# Nanobody variants against a DUF7661 family protein

Target, a DUF7661 family protein from Pseudomonadota: MKFDIYGRFKVEVRRENDSWIVYRSELGKRSRLYDIVVPPDLMEGEIATYLDDIFHEYARYGESVEVLGD

Starting nanobody binder, numbered sequentially along the chain: QVQLVESGGGLVQTGDSLRLSCAASGRTEDTNALGWFRQAPGKERELVAAILPRSGYTYYADFAKGRFTISRDNAKNMLYLRMSSLKPEDTAVYYCAAARSPIRYYSADYYDYWGQGTQVTVSS

Predicted structure:
């Protein structure tokens, strides 16, 4: 699943080996974000709200975490 | 700017339940992660459980899953840890902690405010 974080950067959250792994997507590169833990028991529908919580210090007025299409 | 005071520790038997309480005061609106940590003698402080106040999400260390419950009472500025099925290896000083940034809520190094700790001793 891909997410737009407040219109500033994108992350991809992938299910790998019963864990959620977070990558930052940039032009031509994908790098793993080791500091971002997404609990393995979260359902897919809960991930956007979770990311909004842990990244909220970067949010400005009315900005949100948006789920992107694959 | 945030004061945290733990209570409810003590000596209990294997299999018992115990509820720890943490009273928060001061500028609590600036905290975005709340956690319980523990430290046994000669060991590093480790996360027991955390709660993210904005979403209500709760996180548990593996040893705590199914036995411990973190909860919060916003009206009273209280954080709780209900511990059940206690074992001797749960013996430790338990700390309430609060962080301004929620990103690294799983790591003690990123918590800004700490209580004094309350001793929990579980005898066999």

All structures and binding effects here are computed predictions, not experimental findings.

## 1. Positions 52, 59 and 105

Q: How do leucine 52 to asparagine, tyrosine 59 to tryptophan and tyrosine 105 to threonine rate as a joint modification to the binder?

A: Harmful, by prediction. Neither the starting binder nor this variant settles into a reliable pose, so contacts cannot explain the drop. The starting sequence remains the template, the best design so far.

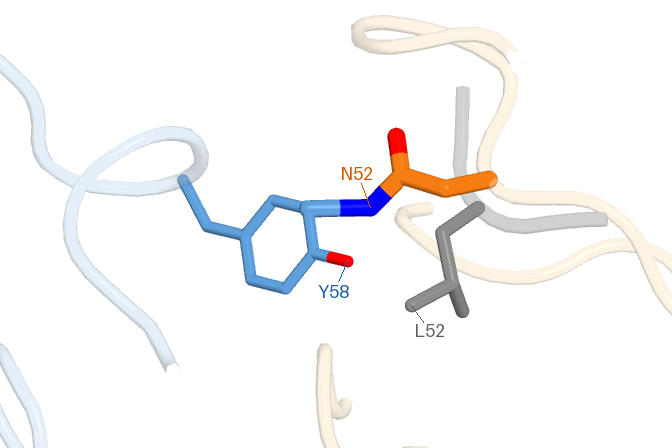
Leucine 52 to asparagine near target Tyr58, with the old binder laid onto the new pose, the old side chain gray, the new one orange and target residues blue. Throughout, dashed lines are the polar contacts of just the one model drawn; only those that persist from model to model count as bonds in the text.

## 2. Positions 32 and 103

Q: Is it worth changing the binder's asparagine 32 to threonine and isoleucine 103 to histidine?

A: Probably not; binding is predicted to fall. The placement on the target is still uncertain, leaving no structural explanation for either swap. The template stays.

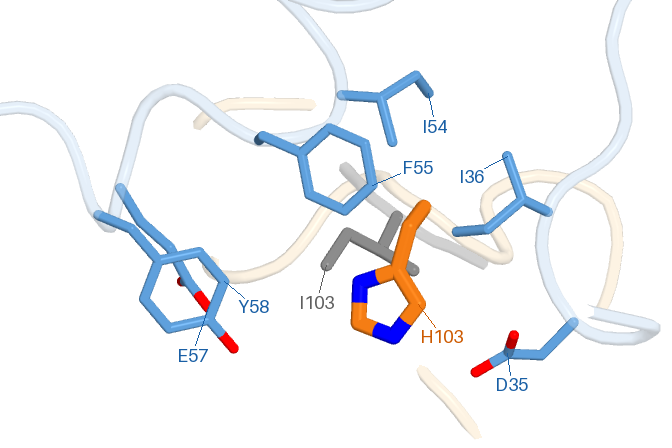
Isoleucine 103 to histidine, with target Ile54, Phe55 and Tyr58.

## 3. Positions 57, 59 and 106

Q: Consider tyrosine 57 to isoleucine, tyrosine 59 to leucine and tyrosine 106 to leucine. Do they raise, lower or preserve binding?

A: They raise predicted binding, and a credible pose emerges. In CDR2, Ile57 rests against target Leu42 and Tyr50, and Leu59 against target Pro39. In CDR3, Leu106 meets target Val37. Smaller aliphatic side chains may fit this nonpolar surface more easily than tyrosines, though this variant cannot show which swap matters. It becomes the template.

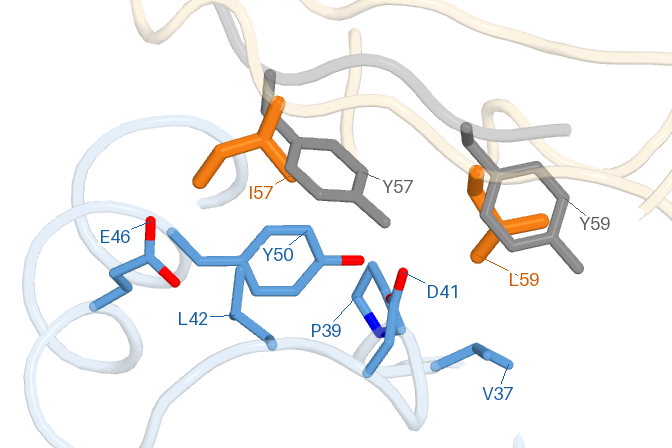
Tyrosine 57 to isoleucine and tyrosine 59 to leucine, with target Pro39, Leu42 and Tyr50.

## 4. Positions 32, 57 and 58

Q: Do asparagine 32 to arginine, isoleucine 57 to threonine and threonine 58 to arginine weaken or strengthen the binder's grip?

A: They weaken it in the model, and the pose becomes unreliable. In the template, the binder's Asn32 has no lasting contact, Thr58 only grazes target Pro39, and Ile57 lies against target Leu42 and Tyr50. Making that hydrophobic contact more polar could hurt, as could the bulky new arginines. The swaps are dropped.

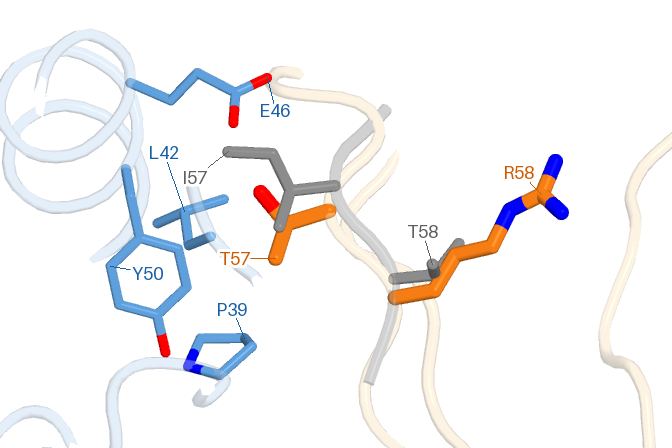
Isoleucine 57 to threonine and threonine 58 to arginine, with target Pro39, Leu42 and Tyr50.

## 5. Position 103

Q: How does isoleucine 103 to leucine rate as a modification?

A: Beneficial, by prediction. This CDR3 side chain trades contact with target Tyr58 for contact with Phe55, in a target helix. The two residues are equally large and both hydrophobic, so the gain probably comes from shape: leucine branches farther from the backbone. Leu103 joins the template.

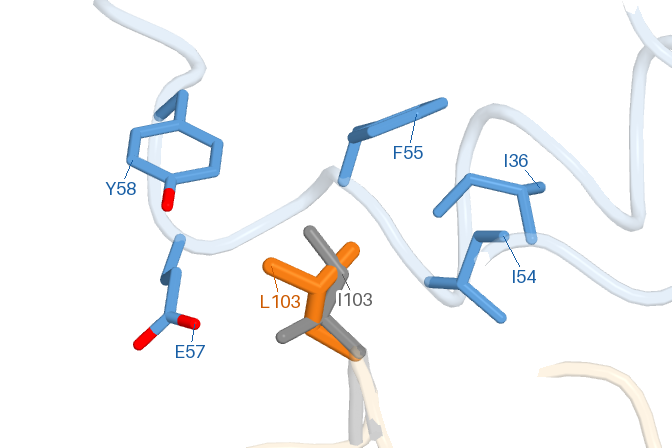
Isoleucine 103 to leucine, with target Ile54, Phe55 and Tyr58.

## 6. Position 55

Q: Is serine 55 to tyrosine worth making?

A: Probably not; binding is predicted to fall sharply. The binder's Ser55, in CDR2, sits against target Asp53 and hydrogen bonds to it through both backbone and side chain. With tyrosine, no dependable pose remains. Its ring probably cannot fit where the small serine reaches the carboxylate. The template keeps serine.

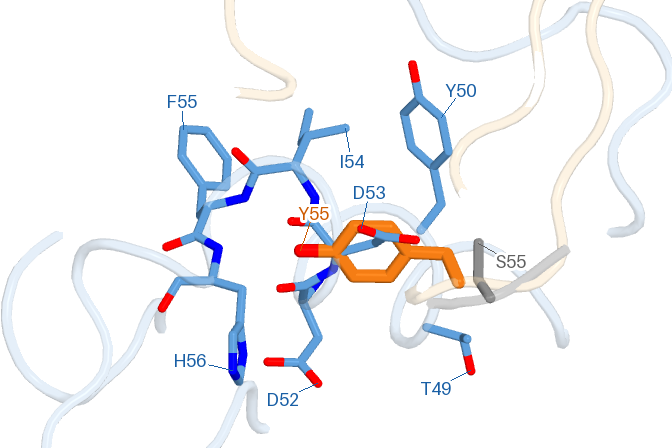
Serine 55 to tyrosine near target Asp53, with the variant laid onto the template's pose.

## 7. Positions 101, 103 and 104

Q: Consider serine 101 to glycine, leucine 103 to glycine and arginine 104 to asparagine. What happens to binding?

A: Predicted binding drops steeply, and the model can no longer place the binder with confidence. These CDR3 swaps remove the hydrogen bond from Ser101 to target Glu57, the contact of Leu103 with target Phe55, and the salt bridge from Arg104 to target Asp35. Glycines may also loosen the loop. The effects cannot be separated, and the template stands.

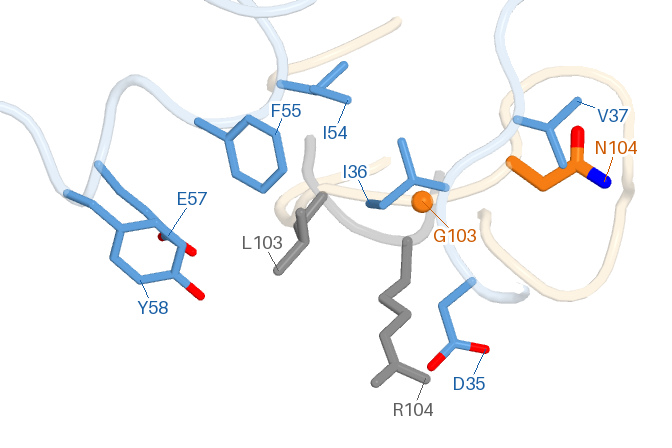
Leucine 103 to glycine and arginine 104 to asparagine, with target Asp35, Phe55 and Glu57.

## 8. Positions 52 and 55

Q: Do leucine 52 to histidine and serine 55 to tyrosine together weaken or strengthen the grip?

A: They weaken it greatly in the model, leaving the pose uncertain. In the template, the binder's Leu52 leans on target Tyr50 and Asp53, beside the bonds made by Ser55. Tyr55 alone already gives a large loss, so all this shows about His52 is that it offers no rescue. Neither swap is kept.

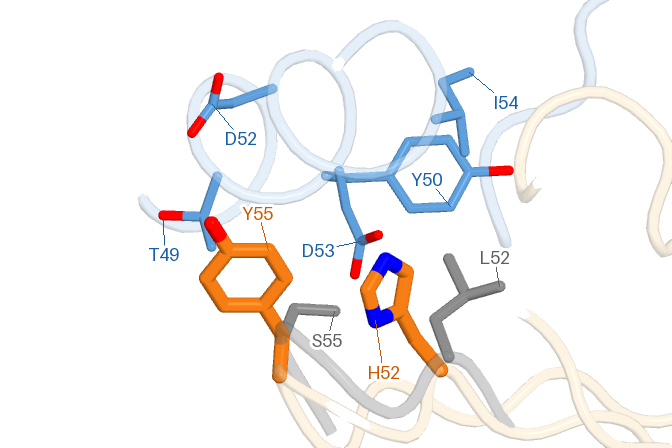
Serine 55 to tyrosine and leucine 52 to histidine near target Tyr50 and Asp53, with the variant laid onto the template's pose.

## 9. Position 59

Q: How would you rate leucine 59 to tyrosine?

A: Very harmful, by prediction. The restored tyrosine keeps leucine's contact with target Pro39 and also reaches Pro40, but CDR3 suffers. The binder's Ser101 and Tyr105 lose their hydrogen bonds to target Glu57 and Tyr50, and Leu103 leaves target Phe55. The larger ring seems to shift the whole binder, which suggests that Leu59 contributes to the gain in variant 3. Leucine stays.

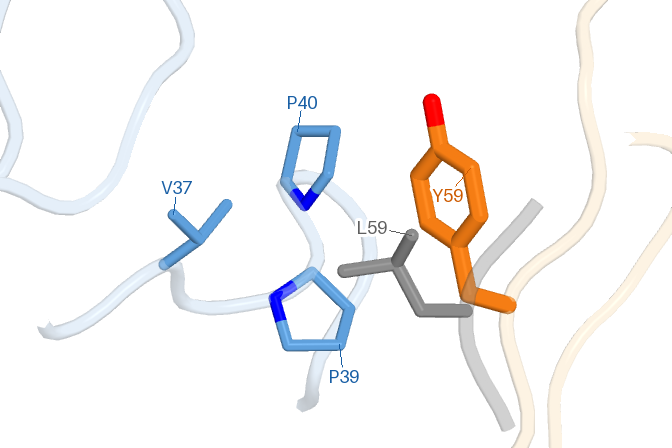
Leucine 59 to tyrosine, with target Val37, Pro39 and Pro40.

## 10. Position 52

Q: Is leucine 52 to asparagine worthwhile on its own?

A: Probably not; a large loss of binding is predicted, with no trustworthy pose. Asparagine is close to leucine in size but polar, so the contact with target Tyr50 and Asp53 likely depends on a nonpolar side chain covering the tyrosine ring. The template keeps Leu52.

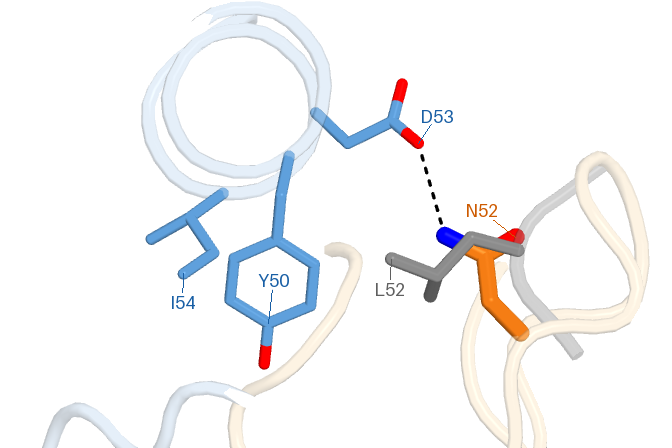
Leucine 52 to asparagine, with target Tyr50, Asp53 and Ile54.

## 11. Position 57

Q: Consider isoleucine 57 to threonine alone. Does it raise, lower or preserve binding?

A: It lowers predicted binding, although the pose survives. Thr57 still touches target Tyr50 but exchanges target Leu42 for Pro39. Threonine branches like isoleucine, yet is shorter and more polar, and probably fills this hydrophobic spot less well. That may account for part of the loss in variant 4. Ile57 stays.

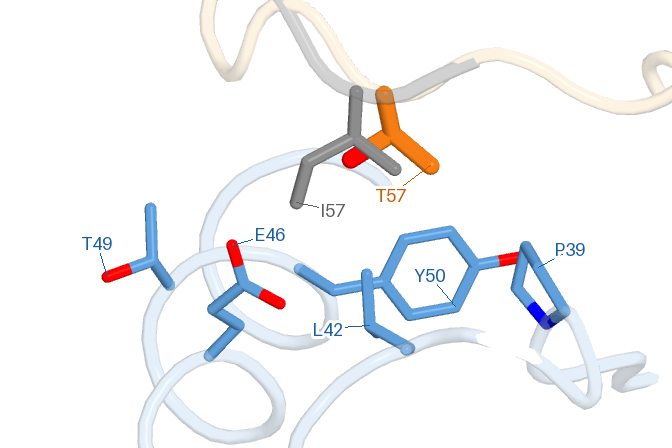
Isoleucine 57 to threonine, with target Pro39, Leu42 and Tyr50.

## 12. Positions 101 and 105

Q: Do serine 101 to histidine and tyrosine 105 to tryptophan weaken or strengthen the grip?

A: They strengthen it in the model. His101 retains serine's hydrogen bond to target Glu57 and now also lies against that residue. Trp105, like tyrosine, both touches and hydrogen bonds to target Tyr50. Elsewhere, the binder's Leu103 gains contact with target Ile54, while its Arg54 loses a hydrogen bond to target His56. Larger rings that still donate hydrogen bonds may give a snugger fit, but neither swap can be credited alone. Both enter the template.

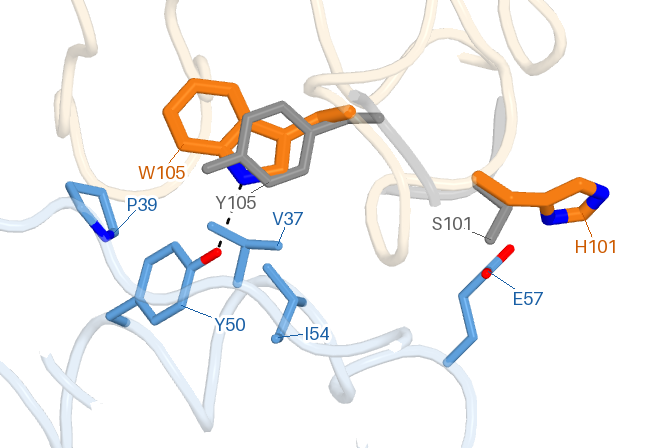
Tyrosine 105 to tryptophan and serine 101 to histidine, with target Tyr50, Ile54 and Glu57.

## 13. Position 106

Q: How does leucine 106 to tyrosine rate as a modification?

A: Beneficial, by prediction. Leucine touches only target Val37. Tyrosine keeps that contact, extends along the target loop to Asp35 and hydrogen bonds to its backbone, which plausibly explains the gain. This is the starting residue, so variant 3 may have improved despite its swap here. Tyr106 returns to the template.

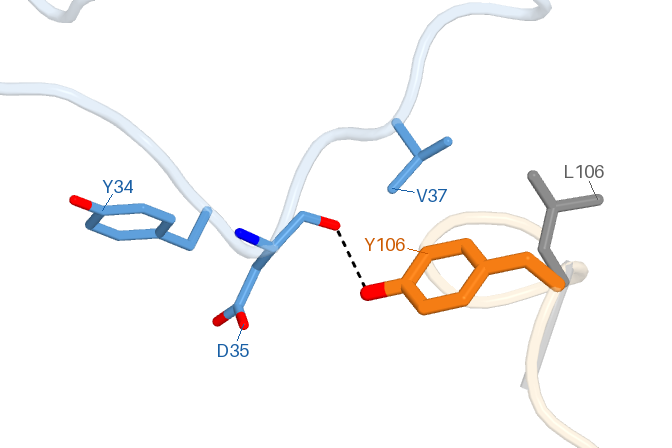
Leucine 106 to tyrosine, with target Tyr34, Asp35 and Val37.

## 14. Positions 52, 58 and 103

Q: Are leucine 52 to glycine, threonine 58 to asparagine and leucine 103 to glutamine worth making together?

A: Probably not; predicted binding falls a long way, and no convincing pose is found. Glycine removes the side chain facing target Tyr50 and Asp53, and glutamine brings a polar amide to the site of target Ile54 and Phe55. The binder's Thr58 merely brushes target Pro39, making the leucines the likelier cause, though no swap is isolated. The template is unchanged.

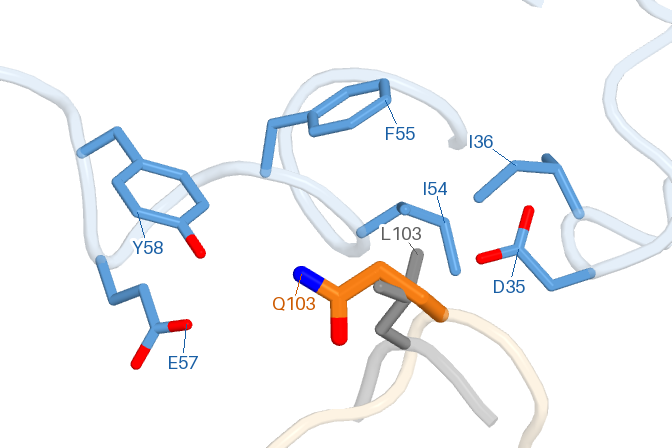
Leucine 103 to glutamine, with target Ile54 and Phe55.

## 15. Position 54

Q: Consider arginine 54 to leucine. Which way does binding move?

A: It is predicted to fall heavily, with the binder's placement left in doubt. Arg54, in CDR2, lies along target Asp53 and His56. It forms no salt bridge in the template, but its length and positive charge probably suit this acidic stretch of helix, and leucine offers neither. Arginine is retained.

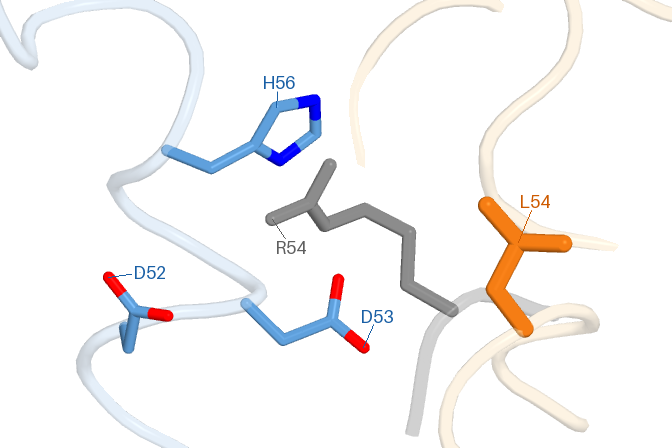
Arginine 54 to leucine near target Asp52, Asp53 and His56, with the variant laid onto the template's pose.

## 16. Positions 58 and 102

Q: Do threonine 58 to serine and proline 102 to isoleucine weaken or strengthen the grip?

A: They weaken it greatly in the model. Ser58 loses threonine's faint touch on target Pro39, while Ile102 keeps proline's contact with target Ile54 and adds Asp53. The binder's Arg54 gains salt bridges to target Asp52 and Asp53, but it and Ser55 no longer nestle against Asp53, and the binder's Asn32 leaves target His56. The contacts do not clearly explain so large a loss; proline may be needed to shape CDR3. Neither swap is kept.

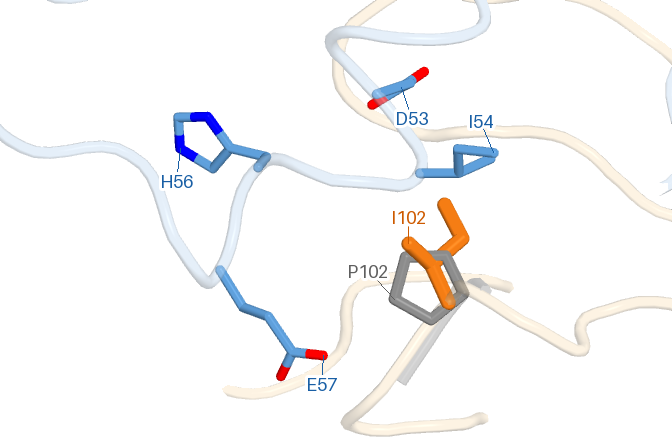
Proline 102 to isoleucine, with target Asp53, Ile54 and His56.

## The resulting design

The best design is variant 13: QVQLVESGGGLVQTGDSLRLSCAASGRTEDTNALGWFRQAPGKERELVAAILPRSGITLYADFAKGRFTISRDNAKNMLYLRMSSLKPEDTAVYYCAAARHPLRWYSADYYDYWGQGTQVTVSS

It differs from the start by Ile57, Leu59, His101, Leu103 and Trp105. Its predicted binding is far better, and its interface is modelled with confidence.

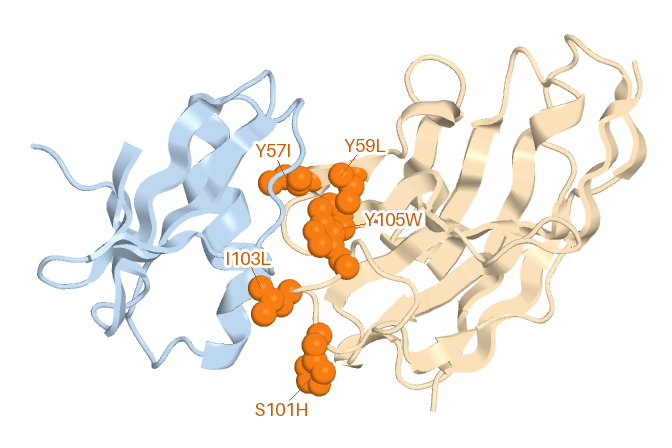
The whole final complex, with the target pale blue, the binder pale orange and side chains that differ from the start as orange spheres.

## What this target wants

The predictions favor aliphatic binder side chains on the target's nonpolar surface: Leu52 at Tyr50, Ile57 at Leu42, Thr49 and Tyr50, Leu59 at Pro39, and Leu103 at Ile54 and Phe55. The binder's Pro102 adds contact with target Ile54.

At the target's polar groups, they favor hydrogen bond donors and positive charge: small Ser55 and long Arg54 at Asp53, His101 at Glu57, and Arg104 at Asp35. Aromatic donors suit the binder's Trp105, against target Pro39 and Tyr50, and Tyr106, against target Asp35 and Val37. Support for binder positions 101, 102, 104 and 105 comes only from contacts and combined swaps.

The predictions disfavor polar replacements at binder positions 52, 57 and probably 103, tyrosine at 55 or 59, and leucine at 54. An added contact or salt bridge is not enough if the rest of the interface shifts to accommodate it.